# Tuning an antibody Fv against a DUF982 protein

The antibody Fv studied here covers a largely helical surface on a DUF982 domain-containing protein from Hyphomicrobiales. Phenylalanines and methionines form a hydrophobic patch there, with charged aspartates and arginines close by.

Target sequence: MRDSWETPVKVMFNGDTRDSASTMDAADCVFSCCPEESGPVYDTAMRCFAEVFDERQSPTKARDAFVELIESSPSIEIVATR

Starting Fv: VH: QVQLQESGPGLVAPSQSLSITCTVSGFSLDLVQINWVRQPPGKGLEWLGMILSGTASAYNSALKSRLSISKDNSKSQVFLKMNSLHTDDTARYYCARVTNNAFDYWGQGTTLTVSS VL: DIVLTQSPASLSASVGETVTITCRASGNPSNDLAWYQQKQGKSPQLLVYYANNLKDGVPSRFSGSGSGTQYSLKINSLQPEDFGSYYCQHQHLSRATFGGGTKLEIK

The two are predicted to dock like this:
């Protein structure tokens, strides 16, 4: 299964922007930007990422979970999904 | 067949640094999480850290200032480095693969003795 | 971080007995709870993942159960090869935590 999203998610954190175009990119983003994050939305996203890496979940589902996590985070802002 | 094997120096003096290599075979490191665990003689298991990518890594908070985990996917190797060793760091060191949020394969472990 | 508290710390039992080891979590691990067996001088071996799924090749006399913050490993009809140490463990994609262990000894 290829871990690639057709539509990247662009976020802003501390004035810097970054693109996530895969579940691995999303994991990298979360570990960089949200090292102390916790709670049900965070836990759901992390489980979803792990399931994609185990080939038991669609990368599209991980993208949706990542977007929801970022939308719930006070320190990160979605700039674009395209 | 999935295999992991640790190799390290065996004996190291206090204040020096440890470097242990985990060599894997039978699977690719590209999207697979590797964890390091140690076990002091006669004691339980202590999680040290994990690596998924160069950015996606995490460490035991009590040891974080002394630990570094890295990998080279093309060599099928994961590296554990620990600085400023104490005699309390004497333990058997394991690397393990993650599937289903559990450590499904472990190496045989390598013993590190830190002795003055 | 979730703290895992295993009980008992040690247990003596005879071949043929049934034993239960428990693991209590300080927060809800959402069934991301594994059990490992470690025989003297050997690496740990996975028994159970996701609280109640047996790894392939593990004898059916082992079973995991629980939800919320309370989890158990049950060993029916103990065999000589079952003596050793047992650990519970929690892990998502990030940090992992082990329980303190339970040593199972022959009576």
């Amino acid at each position: 299964m290829r871990d690639s999203w057709e539509t990247p998610v662009k976020v802003m954190f501390n004035g810097d922007t970054r693109d996530s175009a895969s579940t691995m990119d999303a994991a990298d983003c979360v570990f960089s930007c949200c090292p102390e994050e916790s709670g049900p939305v965070y836990d759901t996203a992390m489980r979803c990422f792990a399931e994609v890496f185990d080939e038991r979940q669609s990368p599209t589902k991980a993208r949706d979970a990542f977007v929801e996590l970022i939308e719930s985070s006070p320190s990160i802002e979605i700039v674009a999904t395209r | 067949q999935v295999q992991l094997q640790e190799s390290g120096p065996g004996l190291v003096a206090p204040s020096q640094s440890l470097s242990i290599t985990c060599t894997v075979s039978g699977f690719s490191l590209d999207l697979v999480q590797i964890n390091w665990v140690r076990q002091p003689p006669g004691k339980g298991l202590e999680w040290l850290g994990m690596i998924l990518s160069g950015t996606a890594s995490a460490y035991n908070s009590a040891l974080k200032s002394r630990l570094s985990i890295s990998k080279d996917n093309s060599k099928s190797q994961v590296f554990l480095k620990m600085n400023s060793l104490h005699t309390d760091d004497t333990a058997r060191y394991y690397c393990a693969r993650v599937t289903n949020n559990a450590f499904d394969y472990w190496g045989q472990g390598t013993t590190l003795t830190v002795s003055s | 971080d979730i703290v895992l508290t295993q009980s008992p710390a040690s247990l003596s039992a005879s071949v043929g007995e049934t034993v239960t080891i428990t693991c209590r979590a300080s927060g809800n691990p959402s069934n991301d709870l594994a059990w490992y067996q470690q025989k003297q001088g050997k690496s740990p071996q996975l028994l159970v993942y996701y609280a109640n799924n047996l790894k392939d090749g593990v004898p059916s006399r082992f079973s995991g159960s629980g939800s919320g913050t309370q989890y158990s490993l049950k060993i029916n009809s103990l065999q000589p090869e079952d003596f050793g140490s047992y650990y519970c463990q929690h892990q998502h994609l990030s940090r992992a935590t082990f329980g303190g262990g339970t040593k199972l000894e022959i009576k």

Residues are numbered sequentially along each chain, not by an antibody scheme. Antibody residues are marked heavy or light, and all others belong to the target. At the start, CDR-L3 and CDR-H2 cover hydrophobic residues including F31 and F53, while polar contacts reach D28, R47, D54 and R56. Each step modifies the current lead, initially this starting Fv. All structures and outcomes below are computed predictions that no experiment has verified.

## Step 1: heavy T55E, heavy N100Q and light D32E

This variant is predicted to bind far more weakly than the current lead. In the lead, heavy T55 rests against D28, heavy N100 hydrogen-bonds to D54 and R56, and light D32 forms a salt bridge with R47. The variant cannot be placed reliably. Glutamate near D28 may be repelled, and longer side chains may misalign polar contacts, but the three effects cannot be separated.

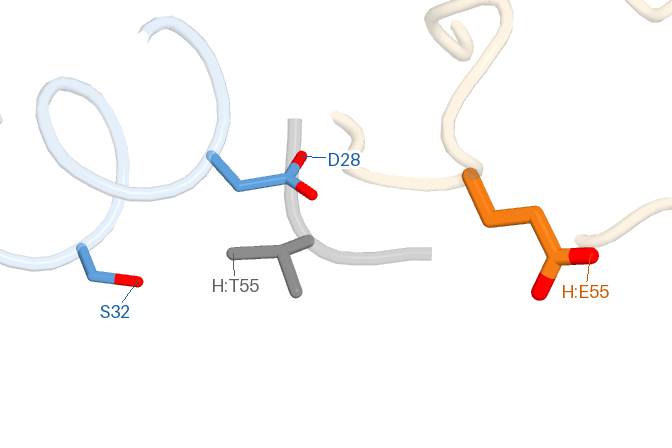
Heavy T55E overlaid on the lead's pose near D28 and S32, with the old side chain gray, the new one orange and target residues blue. Only one of the repeated predictions is pictured each time, with dashes for its possible hydrogen bonds; the discussion ignores those that don't recur across predictions.

## Step 2: heavy T55I

With heavy T55I, the antibody's predicted hold on the target is far weaker. Threonine lies against D28, whereas the variant has no dependable binding geometry. Isoleucine keeps the branched shape but lacks the hydroxyl, which may make it a poor neighbor for a carboxylate.

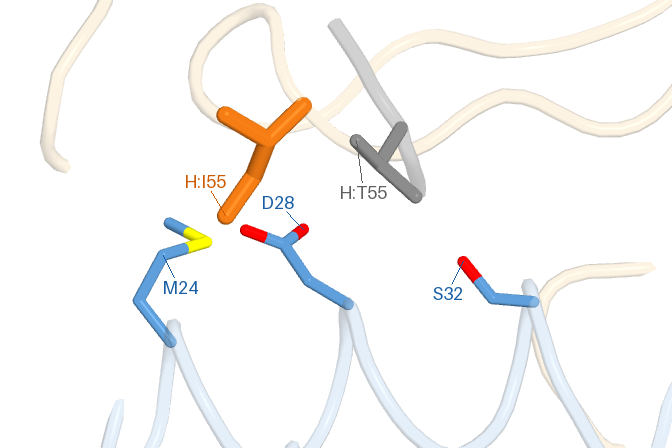
Heavy T55I overlaid on the lead's pose near M24, D28 and S32.

## Step 3: heavy L31V, heavy S53A and light L93R

Our model suggests that these substitutions severely hinder recognition. In the lead, heavy L31 touches F53, heavy S53 hydrogen-bonds to D28, and light L93 nestles among F31, M46, F49 and F53. The new contacts are uncertain. Burying a charge in that patch is plausibly costly, although the lost hydroxyl and the smaller valine could also matter.

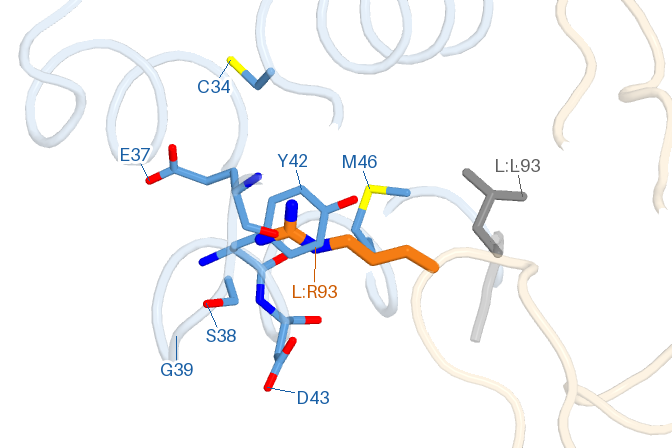
Light L93R overlaid on the lead's pose, with target residues including Y42, D43 and M46.

## Step 4: heavy T55W

The computed effect of heavy T55W on binding is a large reduction. No trustworthy pose shows what replaces the threonine's contact with D28. The bulky indole may be hard to accommodate and, like isoleucine, too hydrophobic for this spot.

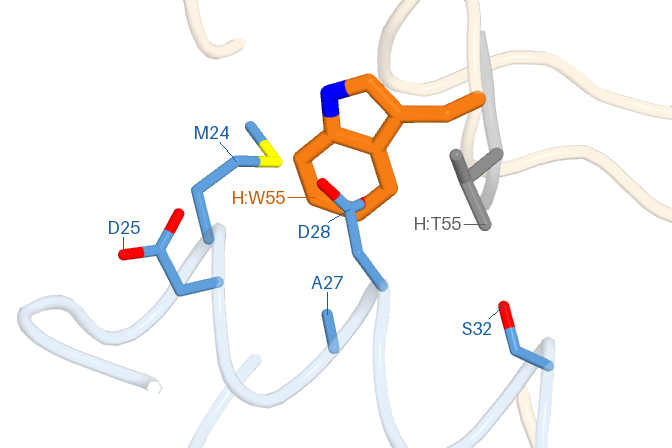
Heavy T55W overlaid on the lead's pose near M24, D25, A27, D28 and S32.

## Step 5: heavy V98T

The heavy V98T variant is expected to bind far more weakly than the current lead. This CDR-H3 valine only grazes D54, and the variant's placement is unresolved, so the contacts do not explain the loss.

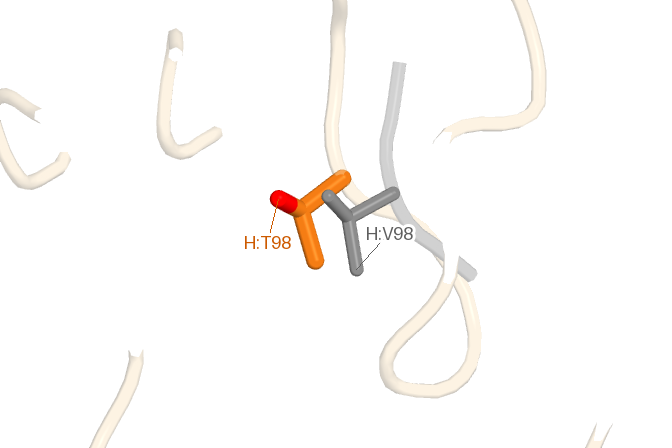
Heavy V98T, with no target residue close enough to draw.

## Step 6: light S94M

In the light S94M variant, the modelled hold on the target is weaker. The CDR-L3 serine sits against F31, while methionine's contacts cannot be assigned. Methionine often suits aromatic neighbors, but here it may be too long.

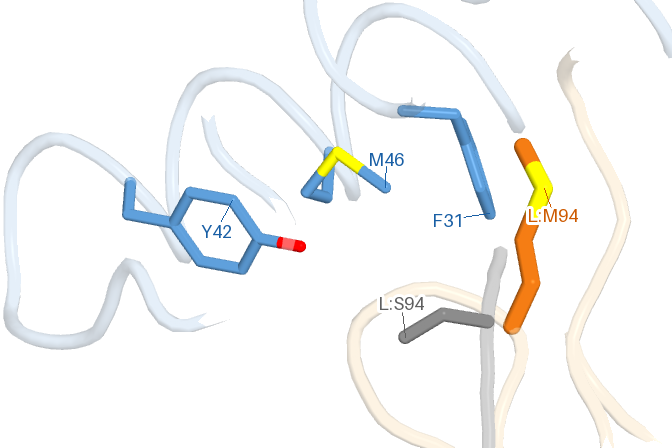
Light S94M overlaid on the lead's pose near F31, Y42 and M46.

## Step 7: heavy D30I

The model suggests that heavy D30I greatly impairs recognition. The CDR-H1 aspartate makes only glancing contact with M24, and the variant has no clear pose. The contacts leave this result unexplained.

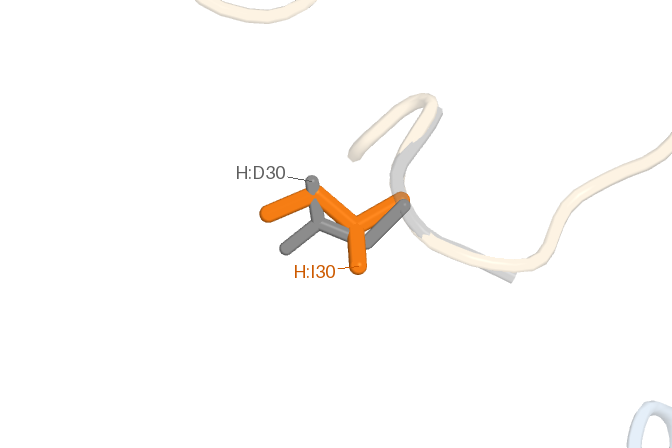
Heavy D30I overlaid on the lead's pose, with no target residue close enough to draw.

## Step 8: heavy M50E, heavy T55E and light Y50N

Judged against the current lead, the predicted effect is a large reduction in binding. In the lead, heavy M50 brushes F31, heavy T55 meets D28, and light Y50 both lies against R56 and hydrogen-bonds to it. The variant's arrangement is uncertain. Either new negative charge, or the loss of the aromatic ring, could be responsible.

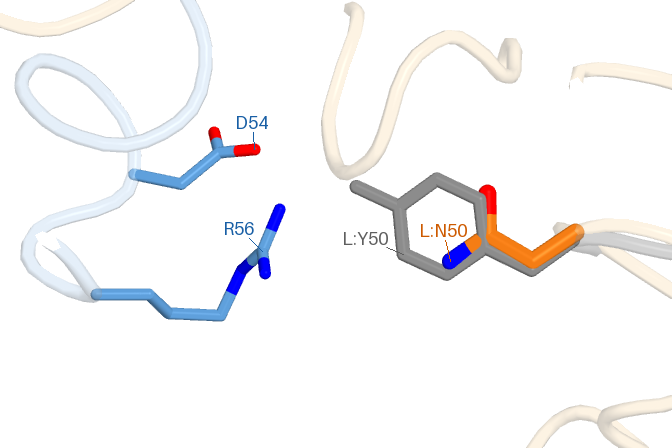
Light Y50N overlaid on the lead's pose near D54 and R56.

## Step 9: heavy A56V

The heavy A56V variant is predicted to show much weaker binding. Alanine's methyl group fits against F31, and no reliable complex emerges with valine. A larger, purely nonpolar group may sit badly so close to D28 and the target backbone.

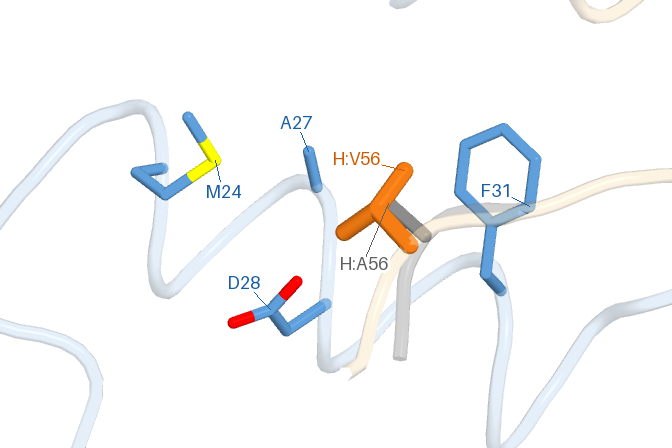
Heavy A56V overlaid on the lead's pose near M24, A27, D28 and F31.

## Step 10: light S30N

With light S30N, the antibody's computed hold is weaker. The CDR-L1 serine shares a backbone hydrogen bond with R47. Asparagine could in principle keep such a bond, and without a dependable pose the cause remains unclear. The starting Fv is still the current lead.

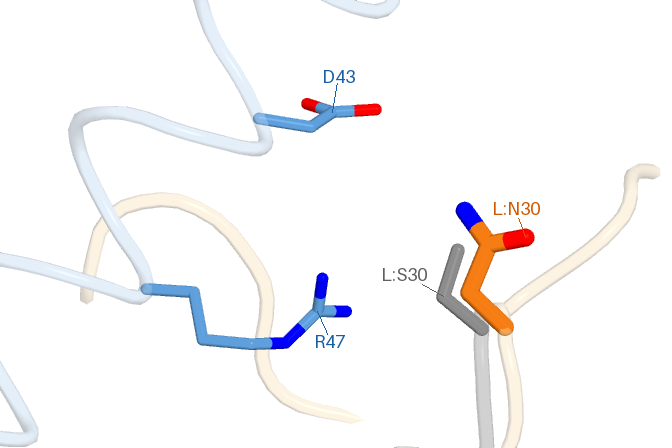
Light S30N overlaid on the lead's pose near D43 and R47.

## Step 11: heavy Q33R

Our model suggests that heavy Q33R enhances recognition, and the variant becomes the current lead. The CDR-H1 glutamine has no consistent target partner, whereas arginine forms a salt bridge with D54. Its reach and positive charge probably account for the gain.

The surrounding contacts also adjust. Heavy N101 gains a backbone hydrogen bond to D54, light Y50 hydrogen-bonds to the same residue, and light S30 settles against R47. Meanwhile, heavy L31 loses its packing with F53, as does heavy T55 with D28.

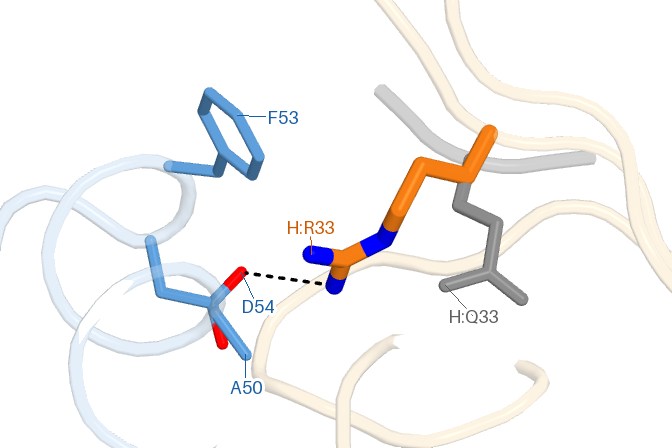
Heavy Q33R with A50, F53 and D54.

## Step 12: heavy S57I

The predicted effect of heavy S57I on binding is an improvement, so it joins heavy Q33R in the current lead. Serine and isoleucine both merely skim F31, so direct contact does not explain the gain. Heavy T55 returns to D28 and light Y50 loses its bond to D54, perhaps reflecting a small shift in how the Fv sits.

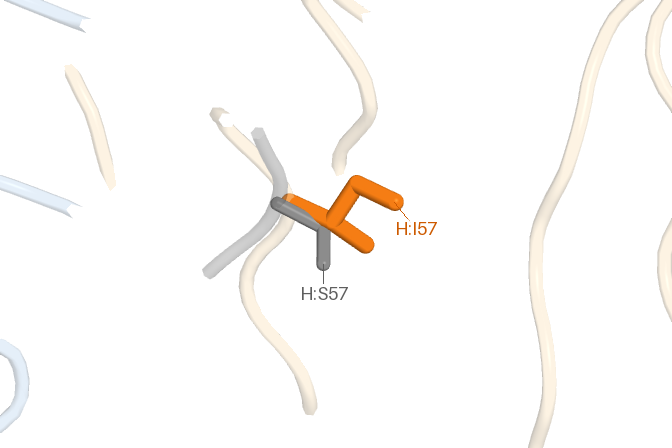
Heavy S57I, with no target residue close enough to draw.

## Step 13: heavy L52N, heavy S53I and light Y50L

This variant is expected to bind far more weakly than the current lead. It also adopts a different pose. Heavy L52 presses against M24 and F53, which asparagine scarcely reaches. Heavy S53I exchanges the hydrogen bond to D28 for packing among F31, M46, F49, A50 and F53. Light Y50L leaves R56 for faint contacts with F13, R18 and S32. The new hydrophobic packing apparently cannot offset what is lost.

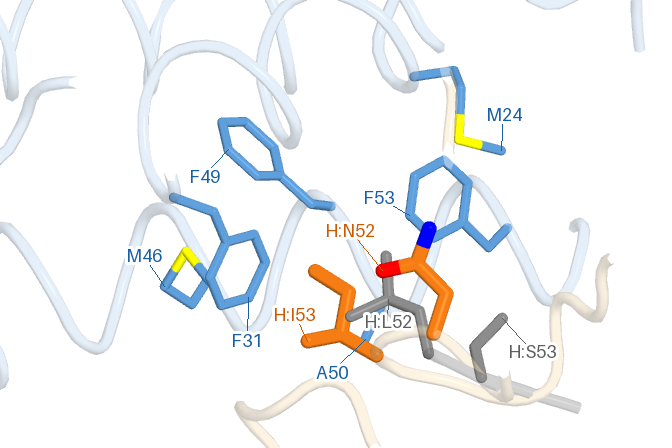
Heavy S53I and heavy L52N with M24, F31, M46, F49, A50 and F53, the old binder overlaid on the variant's pose.

## Step 14: light S30W

In the light S30W variant, the predicted hold is essentially unchanged, and the lead stays as it is. Serine both hydrogen-bonds to R47 and rests against it, while tryptophan keeps only the packing. A broad ring against arginine may compensate for the missing bond.

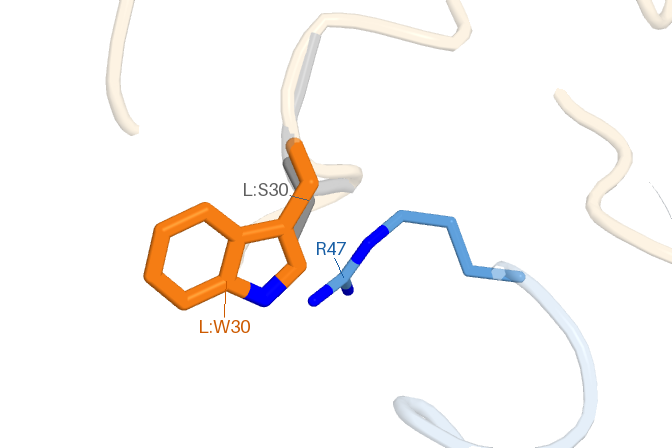
Light S30W with R47.

## Step 15: light S94A

The model suggests that light S94A has little effect on recognition, and it is not carried forward. Alanine contacts F31 as serine does. Together with the methionine result, this implies that small size matters more here than the hydroxyl.

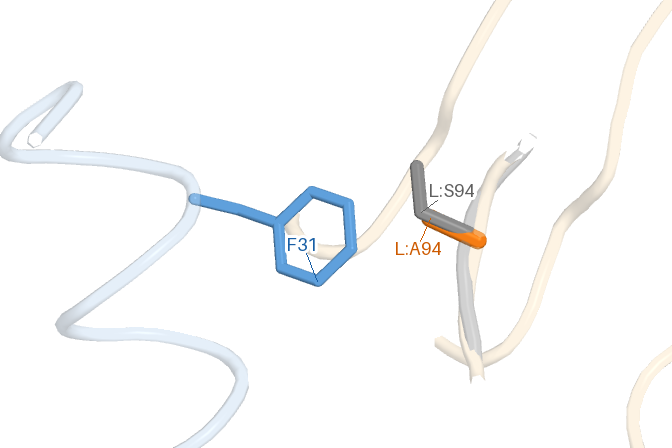
Light S94A with F31.

## Step 16: heavy N100F, light Y50H and light S94D

The computed effect of these substitutions is a large reduction in binding. In the lead, heavy N100 hydrogen-bonds to D54 and R56, light Y50 lies against R56, and light S94 meets F31. The variant cannot be positioned with confidence. Phenylalanine lacks asparagine's amide, histidine offers a smaller ring, and aspartate brings charge toward a hydrophobic surface. Any of these may contribute.

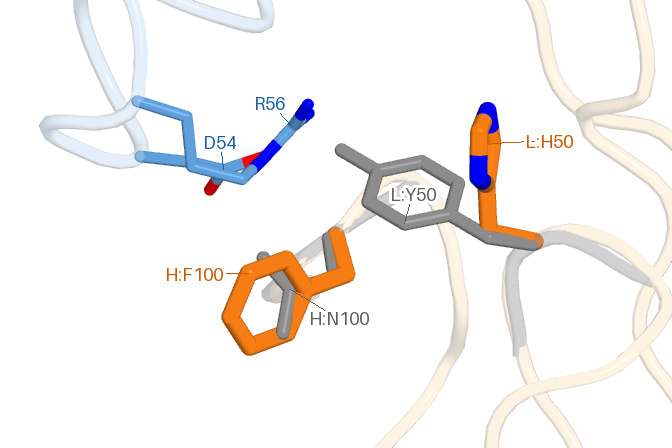
Heavy N100F and light Y50H overlaid on the lead's pose near D54 and R56.

## Step 17: light S30W, light H92N and light L93F

This variant is predicted to bind more strongly than the current lead, which it replaces. Light W30 again keeps the packing on R47 without the hydrogen bond. Light H92N trades packing against D43 and M46 for marginal contact with Y42, M46 and R47. Light F93 retains leucine's contacts with M46, F49, A50 and F53, and reaches A27 in place of F31. Elsewhere, light Y50 regains its bond to D54, and heavy M50 loses its packing with F31.

Phenylalanine may fill the hydrophobic patch more fully. However, only light S30W has been tried alone, with a neutral result, so the gain could come from either CDR-L3 substitution or from the combination.

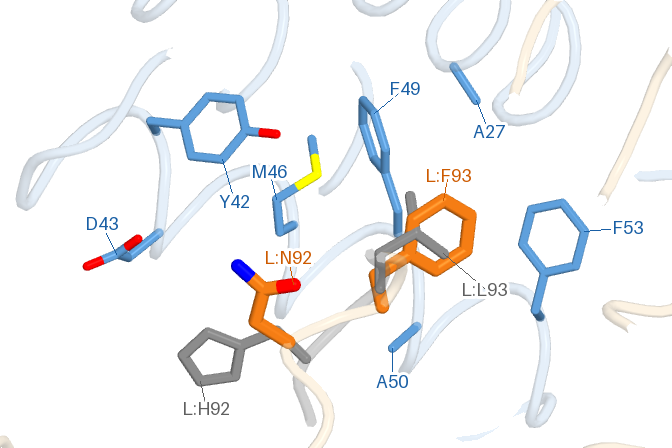
Light L93F and light H92N with A27, Y42, D43, M46, F49, A50 and F53.

## Step 18: heavy T55H, heavy A56T and heavy N101G

In this variant, the modelled hold is about the same, and the current lead is retained. Heavy T55H keeps contact with D28 but gives up F31 and S32. Heavy A56T stays against F31 and adds hydrogen bonds to D28 and the backbone of A27 and D28. Heavy N101G preserves the backbone bond to D54, and light F93 gains contact with F31.

Gains and losses may cancel. Threonine resembles valine in shape, so its hydroxyl could explain why heavy position 56 tolerates it, although the surrounding sequence also differs from that in step 9.

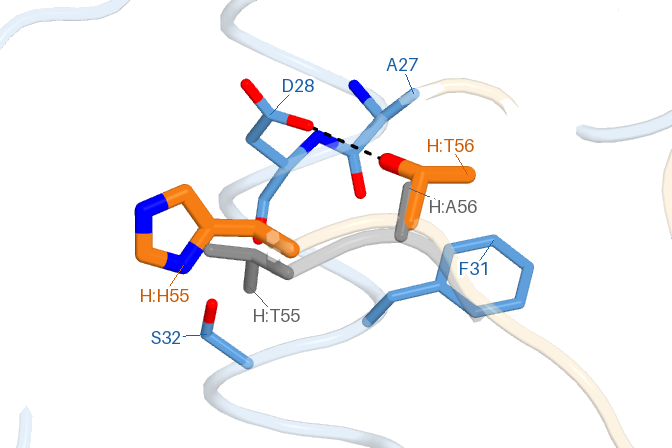
Heavy A56T and heavy T55H with A27, D28, F31 and S32.

## The resulting design

The best design overall comes from step 17 and carries heavy Q33R, heavy S57I, light S30W, light H92N and light L93F. It is predicted to bind far better than the starting Fv, and its interface is modelled with confidence.

Final Fv: VH: QVQLQESGPGLVAPSQSLSITCTVSGFSLDLVRINWVRQPPGKGLEWLGMILSGTAIAYNSALKSRLSISKDNSKSQVFLKMNSLHTDDTARYYCARVTNNAFDYWGQGTTLTVSS VL: DIVLTQSPASLSASVGETVTITCRASGNPWNDLAWYQQKQGKSPQLLVYYANNLKDGVPSRFSGSGSGTQYSLKINSLQPEDFGSYYCQHQNFSRATFGGGTKLEIK

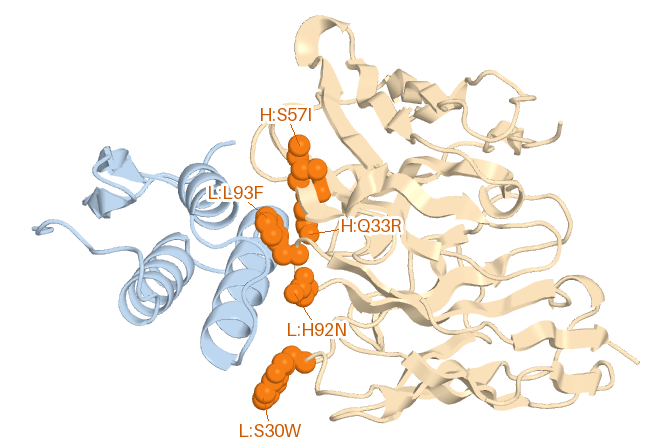
The final complex, with the target pale blue, the binder pale orange and side chains that differ from the start as orange spheres.

## What this target wants from a binder

On the hydrophobic patch, the predictions favor a large nonpolar side chain at light 93, where phenylalanine meets A27, M46, F49, A50 and F53. Heavy L31 and heavy L52 cover M24, and the latter also reaches F53. Beside F31, small residues are favored: serine or alanine at light 94, and alanine or possibly threonine at heavy 56.

Among the charged residues, D28 suits the hydroxyl-bearing heavy S53 and heavy T55. D54 takes backbone hydrogen bonds from heavy 100 and 101, along with a bond from light Y50. Aromatic rings at light 30 and light 50 lie against R47 and R56, although serine does about as well at light 30, and framework heavy K64 pairs with E36. Arginine at heavy 33 is favored, though the salt bridge it first makes with D54 is not among the final model's main contacts. Isoleucine at heavy 57 helps for reasons that remain unclear.

The predictions disfavor isoleucine or tryptophan at heavy 55, valine at heavy 56, methionine at light 94 and asparagine at light 30. Charges aimed at the hydrophobic patch and acids beside D28 also look risky, though that evidence comes only from combined substitutions. Heavy D30 and heavy V98 are best retained, since the replacement tried at each sharply weakens predicted binding despite their minimal contact with the target.